# Fitting a nanobody to a DUF995 domain-containing protein

Strands and loops rich in charged side chains and glycines pose a chemical problem: charges are costly to strip of water, and glycine offers little but backbone to grip. Our target, a DUF995 domain-containing protein, presents such a site.

Target sequence: MPIRALAFSLIIAGFAGGVSAAGAAETFRQLKGSEIAARFKGMEFTDDEVHWAYVFDRSGRLSSFSMGKKGTGAWRVEKDKLCLDRGSEQGCYEVWTSSRNAQLRQPGSDIFEEGILQTPAARQ

Starting nanobody: QVQLVESGGGLVQPGGSLRLSCVDSRSILSKYIKNWYRQAPGKERELVAALLIDGDAYYADSVKGRFTISRDNAKNTVYLQMRDLKPEDTAVYYCNLFDYDTGELGPWGQGTQVTVSS

The two are predicted to dock like this:
Amino acid sequence: MPIRALAFSLIIAGFAGGVSAAGAAETFRQLKGSEIAARFKGMEFTDDEVHWAYVFDRSGRLSSFSMGKKGTGAWRVEKDKLCLDRGSEQGCYEVWTSSRNAQLRQPGSDIFEEGILQTPAARQ
Amino acid sequence: QVQLVESGGGLVQPGGSLRLSCVDSRSILSKYIKNWYRQAPGKERELVAALLIDGDAYYADSVKGRFTISRDNAKNTVYLQMRDLKPEDTAVYYCNLFDYDTGELGPWGQGTQVTVSS
Repeated sequence: MPIRALAFSLIIAGFAGGVSAAGAAETFRQLKGSEIAARFKGMEFTDDEVHWAYVFDRSGRLSSFSMGKKGTGAWRVEKDKLCLDRGSEQGCYEVWTSSRNAQLRQPGSDIFEEGILQTPAARQ
Repeated sequence: QVQLVESGGGLVQPGGSLRLSCVDSRSILSKYIKNWYRQAPGKERELVAALLIDGDAYYADSVKGRFTISRDNAKNTVYLQMRDLKPEDTAVYYCNLFDYDTGELGPWGQGTQVTVSS
């Protein structure tokens, strides 16, 4: 994790040191289906540097952008999960959000995709 | 409780065609994304086709070029035209409507069985 700790930190128990990687941990809350629909409709989900993006169009179209490739699919909400249908892949994910980030978590797995929600970037 | 009725399934030879129908007597199809799903034995239900609110269609890769989704507003009916059917298409087919304003998918009906036997 972060270097941080440094605390000088660092490291050795019993002291606390000033510098701390153990500060406020980001807190995530699971969204219900209507909350998912409200948060994603019309928005873009992407990483900080925009290496990939998903645009959740109000019509139900899903557009994806990754590594210079563009894709088209559909999105929906079902039983408090966000479902993405991308041609050869279909999956439904729990949505967890914090003040800054959203995570799409695969049920029963430690695997998740994390990013931010923002107004869609102009593309083409 | 049951608001959608699927029909048109049956037994067909590989390479054959079927047209599935889904009727909603409450008549507000334009508000919803209209979906066809299928579920084969032992597998999870998967989205096969969707008619989006803007009239554009989405298809799973396994059916592109062979299946066409459409609607007839006068009859409140959504269709799935299936051509060049393969044994892998054997499943129970369901239609369902999704409303983005509420974030809810409608209740599932009993579906219609499609069997493609070689």

All structures and binding outcomes here are computed, and none is measured. Numbering runs sequentially along each chain, without an antibody scheme. Each step modifies the best design so far, and only improvements are carried forward.

## Step 1: L52P

How does predicted affinity respond to L52P?

Prediction: It falls.

Binder Leu52, in CDR2, rests against target Gly60 and Arg61. The variant cannot be placed reliably; proline may sacrifice that packing or distort the backbone.

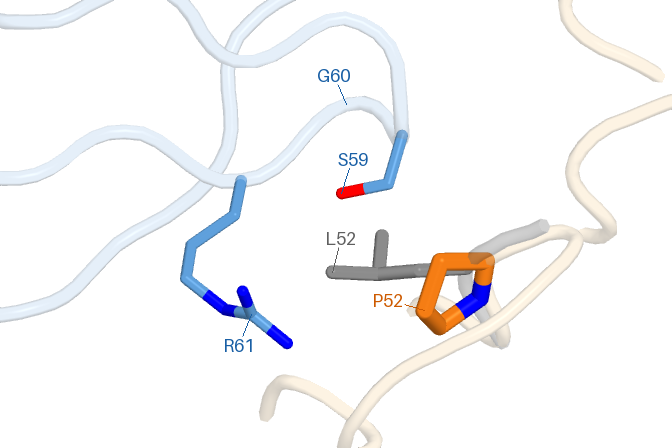
L52P overlaid on the earlier pose near target Gly60 and Arg61, with the old side chain gray, the new orange and target residues blue. Here and below, any dashes link polar atoms that lie close in one sampled model; the text goes by what most predictions agree on, which may be fewer bonds.

## Step 2: D54S

Is D54S harmful or helpful to the complex?

Prediction: Harmful.

Binder Asp54, in CDR2, touches target Ser59 and forms a salt bridge with Arg61. Neutral serine cannot pair charges, which may explain why the pose becomes uncertain.

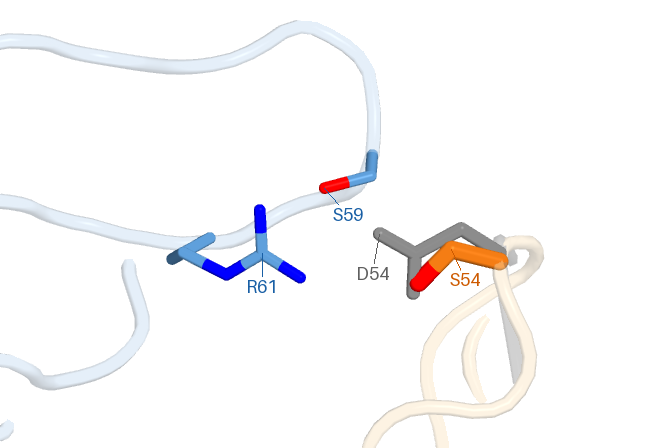
D54S overlaid near target Ser59 and Arg61.

## Step 3: D56S/L105P

Does D56S/L105P bind worse than the best design so far?

Prediction: No, they are comparable.

In CDR2, Ser56 only grazes target Arg61, where Asp56 forms a salt bridge. In CDR3, Pro105 trades leucine's packing against target Glu78 for a light touch on Val77. Contacts with target Arg76 also disappear, leaving the tolerance unexplained.

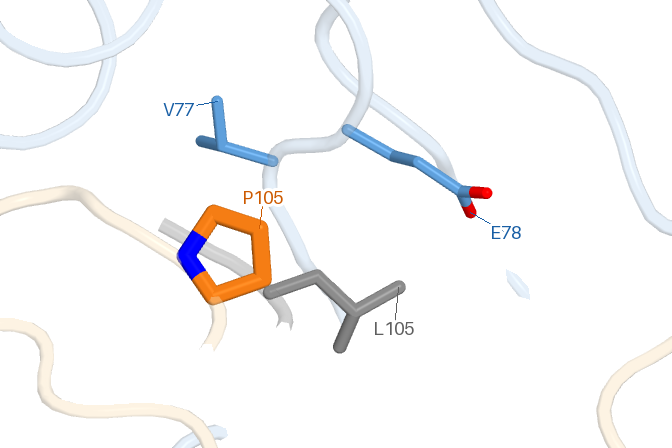
L105P beside target Val77 and Glu78.

## Step 4: L52N/D56W/F98E/Y100W

Is L52N/D56W/F98E/Y100W likely to hurt the interaction?

Prediction: Yes, it likely does.

Besides altering two partners of target Arg61, this replaces CDR3's Phe98, against target Arg76 and Val77, and its Tyr100, against target Gly60 and Trp75. No dependable pose emerges, and no single change can be blamed.

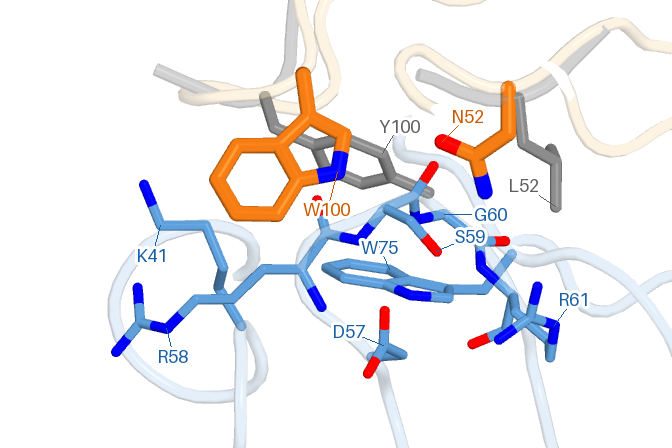
Y100W/L52N overlaid near target Gly60, Arg61 and Trp75.

## Step 5: L52F/Y58F/Y100K/G103Y

Does L52F/Y58F/Y100K/G103Y hold the target more tightly?

Prediction: Seemingly yes, by a large margin. All four changes are kept.

CDR3's Gly103 hardly reaches the target. In a shifted pose, Tyr103 nestles against target Ala37, Lys41, Arg58, Trp75 and Val77, hydrogen bonding to the backbones of Arg58 and Val77.

Binder Phe52 leans on target Arg61. CDR2's Phe58 loses tyrosine's hydrogen bond to target Gly87 but lies along Thr72, Gly73, Arg86 and Gly87, while binder Lys100 finds no lasting partner. The added ring at 103 plausibly contributes much, though this step cannot isolate it.

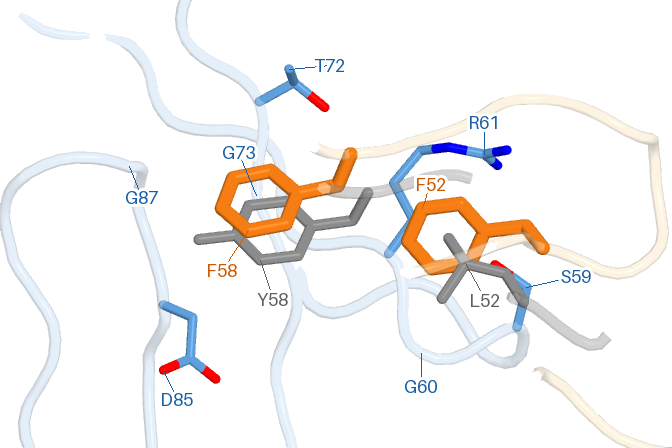
Y58F/L52F beside target Arg61, Thr72, Gly73 and Gly87.

## Step 6: F52L/F58Y/K100R/Y103G

What does F52L/F58Y/K100R/Y103G do to predicted affinity?

Prediction: It falls sharply.

Three binder positions revert to their starting residues, and the pose becomes unreliable. Losing the rings against target Arg61 and Trp75 is a likely cause.

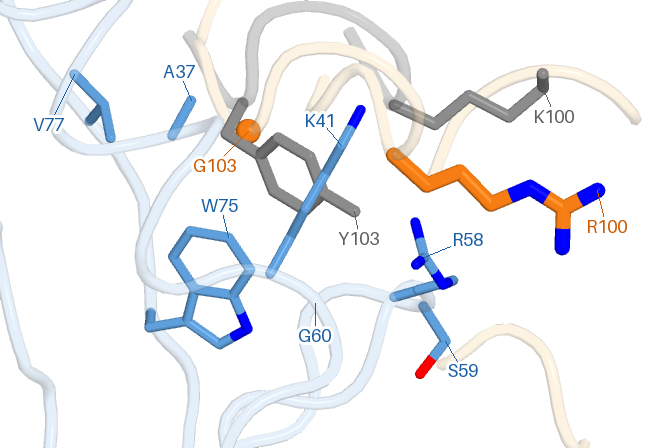
Y103G/K100R beside target Lys41, Arg58 and Trp75.

## Step 7: F52G/Y103G

Does F52G/Y103G help or harm the complex?

Prediction: It harms it greatly.

Glycines strip away the same two rings, leaving no convincing pose. With binder positions 58 and 100 unchanged, this suggests that at least one ring matters, although added flexibility could contribute.

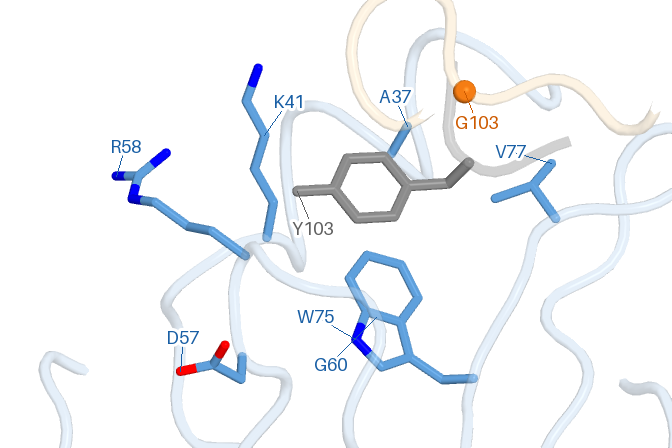
Y103G overlaid near target Lys41, Trp75 and Val77.

## Step 8: D54S/F58M

Is D54S/F58M a weaker binder than the best design so far?

Prediction: Yes, far weaker.

The binder gives up Asp54's salt bridge to target Arg61 and Phe58's flat face against target Gly73 and Gly87. Its placement is uncertain. D54S also hurts in step 2, so methionine's share is unclear.

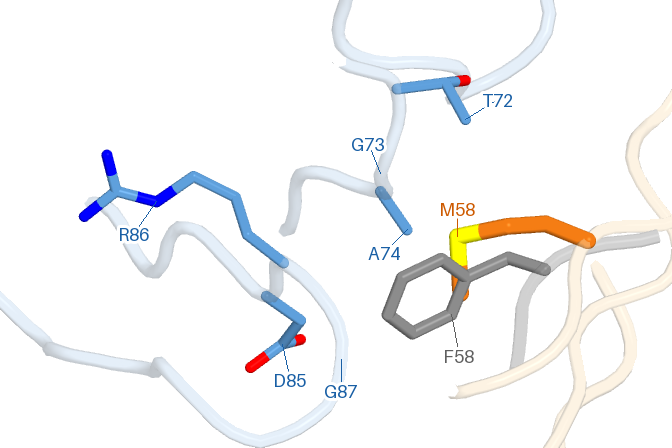
F58M beside target Gly73, Arg86 and Gly87.

## Step 9: F52I/D56T/Y103Q/L105F

Would you expect F52I/D56T/Y103Q/L105F to hurt the interaction?

Prediction: Yes, severely.

Binder Phe52 and Asp56 engage target Arg61, while binder Tyr103 and Leu105 cover the target strand from Trp75 to Val77. Disturbing both patches may be why no clear pose results.

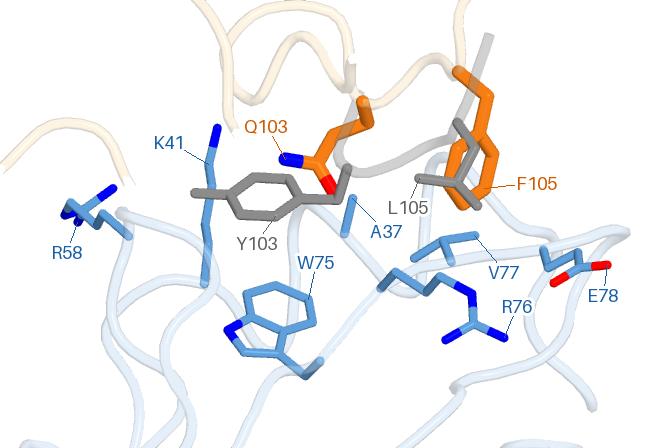
Y103Q/L105F overlaid near target Trp75, Arg76 and Val77.

## Step 10: D56N/Y103N

Does D56N/Y103N grip the target more firmly?

Prediction: Seemingly not; its grip loosens.

Binder Asn56 loses the salt bridge to target Arg61. Binder Asn103 retains the backbone bond to target Val77, touches Ala37 and Trp75, and hydrogen bonds to Lys41, but misses Arg58. Since step 3 tolerates losing Asp56, the missing ring is the likelier cause.

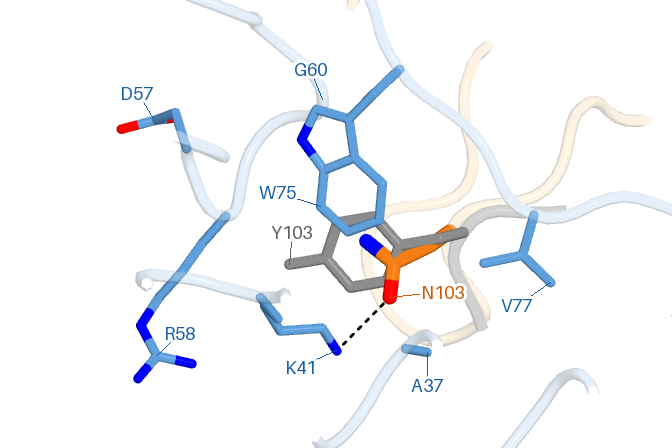
Y103N beside target Lys41, Trp75 and Val77.

## Step 11: F52Y/Y103R

How does predicted affinity move with F52Y/Y103R?

Prediction: It drops steeply.

No trustworthy pose remains. Arginine may bring unwelcome positive charge to Tyr103's place beside target Lys41 and Arg58; the hydroxyl added at binder position 52, near target Arg61, could also interfere.

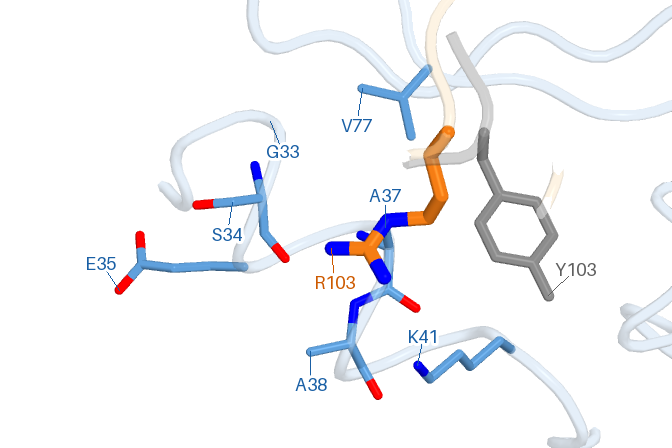
Y103R overlaid near target Ala37, Lys41 and Val77.

## Step 12: K100E/D101T

Is K100E/D101T harmful or helpful?

Prediction: Helpful. Both changes are kept.

Neither old CDR3 residue holds a lasting contact. Now Glu100 makes a backbone-mediated hydrogen bond with target Lys41, and Thr101 brushes target Ala37 and Lys41. Binder Ile53 also regains a backbone bond to target Ser59, lost in step 5. Removing lysine near a positive patch may help.

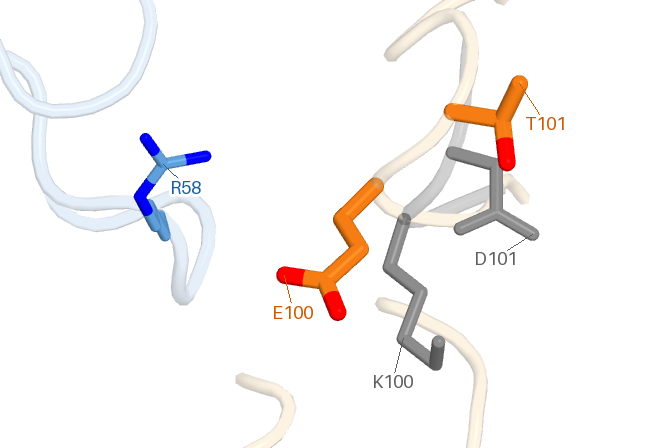
K100E/D101T beside target Arg58.

## Step 13: I53P/F98L

Is I53P/F98L worse at binding than the best design so far?

Prediction: No, it is better. Both changes are kept.

CDR2's Pro53 loses isoleucine's backbone bond to target Ser59 and only skims that residue. Binder Leu98 meets target Arg76 as phenylalanine does. These contacts do not explain the gain; proline might stiffen the loop favorably.

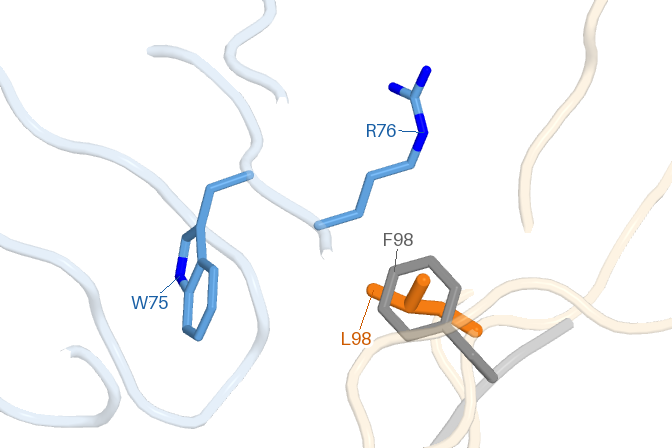
F98L beside target Trp75 and Arg76.

## Step 14: I33T

Is I33T likely to hurt the interaction?

Prediction: No, it should help. The change is kept.

In CDR1, Ile33 simply rests on target Ser59, whereas Thr33 hydrogen bonds to its backbone. A small hydroxyl-bearing side chain seems to suit this polar loop, even though binder Leu98 leaves target Arg76.

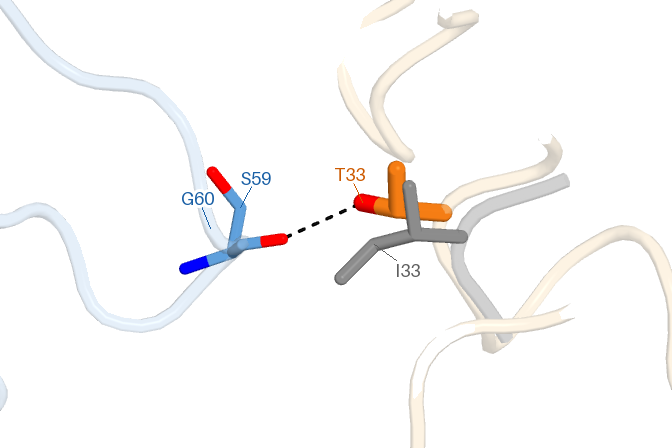
I33T beside target Ser59 and Gly60.

## Step 15: F52K/T102K

Does F52K/T102K hold on more tightly?

Prediction: Seemingly not; its hold weakens greatly.

Binder Phe52 covers target Gly60 and Arg61, while CDR3's Thr102 grazes target Ala37 and Val77. The lysines leave the pose unresolved, perhaps through repulsion from target Arg61 and Lys41.

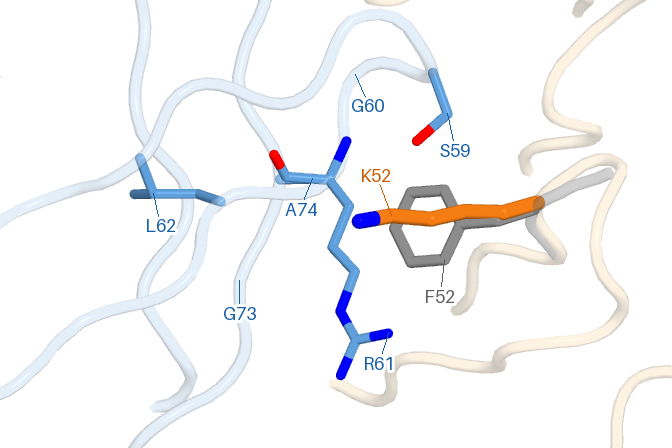
F52K overlaid near target Gly60 and Arg61.

## Step 16: P53D/Y59F

What happens to predicted affinity with P53D/Y59F?

Prediction: It holds steady, so neither change is kept.

Binder Pro53 by now sits against target Ser59, which aspartate touches only lightly. Either ring at binder position 59 scarcely reaches target Gly87. Both CDR2 side chains appear peripheral.

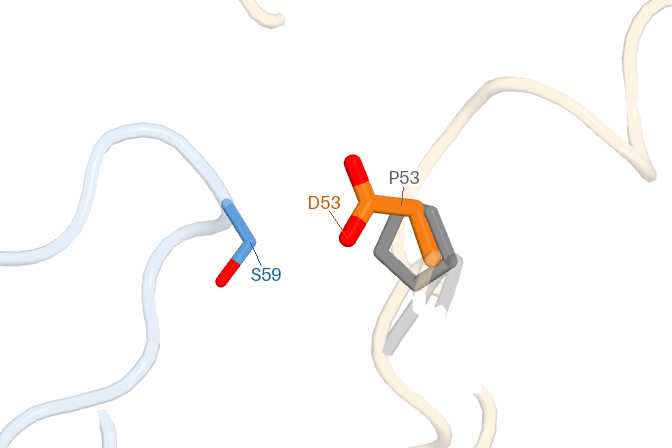
P53D beside target Ser59.

## Step 17: F52G/Y103E

Does F52G/Y103E harm or help the complex?

Prediction: It harms it badly.

The rings against target Arg61 and Trp75 vanish, and no reliable pose forms. Glutamate might complement target Lys41 and Arg58, but charge apparently cannot replace the lost packing.

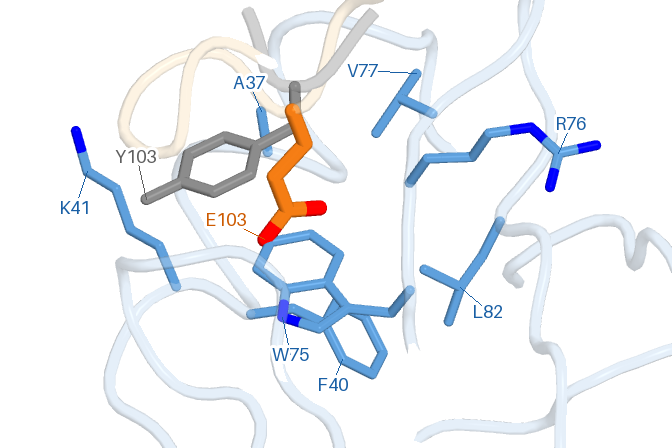
Y103E overlaid near target Lys41, Trp75 and Val77.

## The resulting design: I33T/L52F/I53P/Y58F/F98L/Y100E/D101T/G103Y

The best design overall comes from step 14. It is predicted to bind far better than the starting nanobody, with a confidently modelled interface.

Final sequence: QVQLVESGGGLVQPGGSLRLSCVDSRSILSKYTKNWYRQAPGKERELVAALFPDGDAFYADSVKGRFTISRDNAKNTVYLQMRDLKPEDTAVYYCNLLDETTYELGPWGQGTQVTVSS

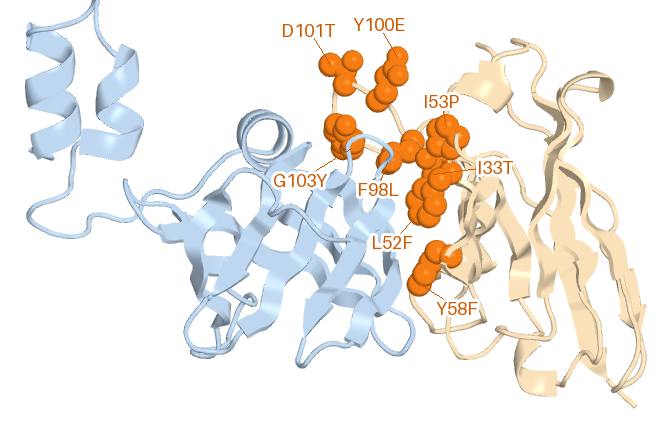
The final complex, with the target pale blue, the binder pale orange and side chains differing from the start as orange spheres.

## What this target wants

The predictions favor three aromatic binder residues: Tyr103 against target Lys41, Arg58, Trp75 and Val77; Phe52 over target Gly60 and Arg61; and Phe58 across target Gly73 and the Arg86–Gly87 loop. They arrive together, so their individual shares remain uncertain.

Around them, the predictions favor a small hydrogen-bonding side chain at binder position 33 and aspartate at 54, although Asp54 is not among the final contacts. Binder Asp56 supplies the final salt bridge to target Arg61 but seems more dispensable. Pro53 with Leu98, and Glu100 with Thr101, help as pairs. Framework Tyr37, Leu47 and Asp61, never varied, contact target Arg76, Asp85 and Gly87 respectively.

The predictions argue against stripping the rings from binder positions 52 and 103 and, more tentatively, against pointing positive side chains at the target's Lys41, Arg58 and Arg61.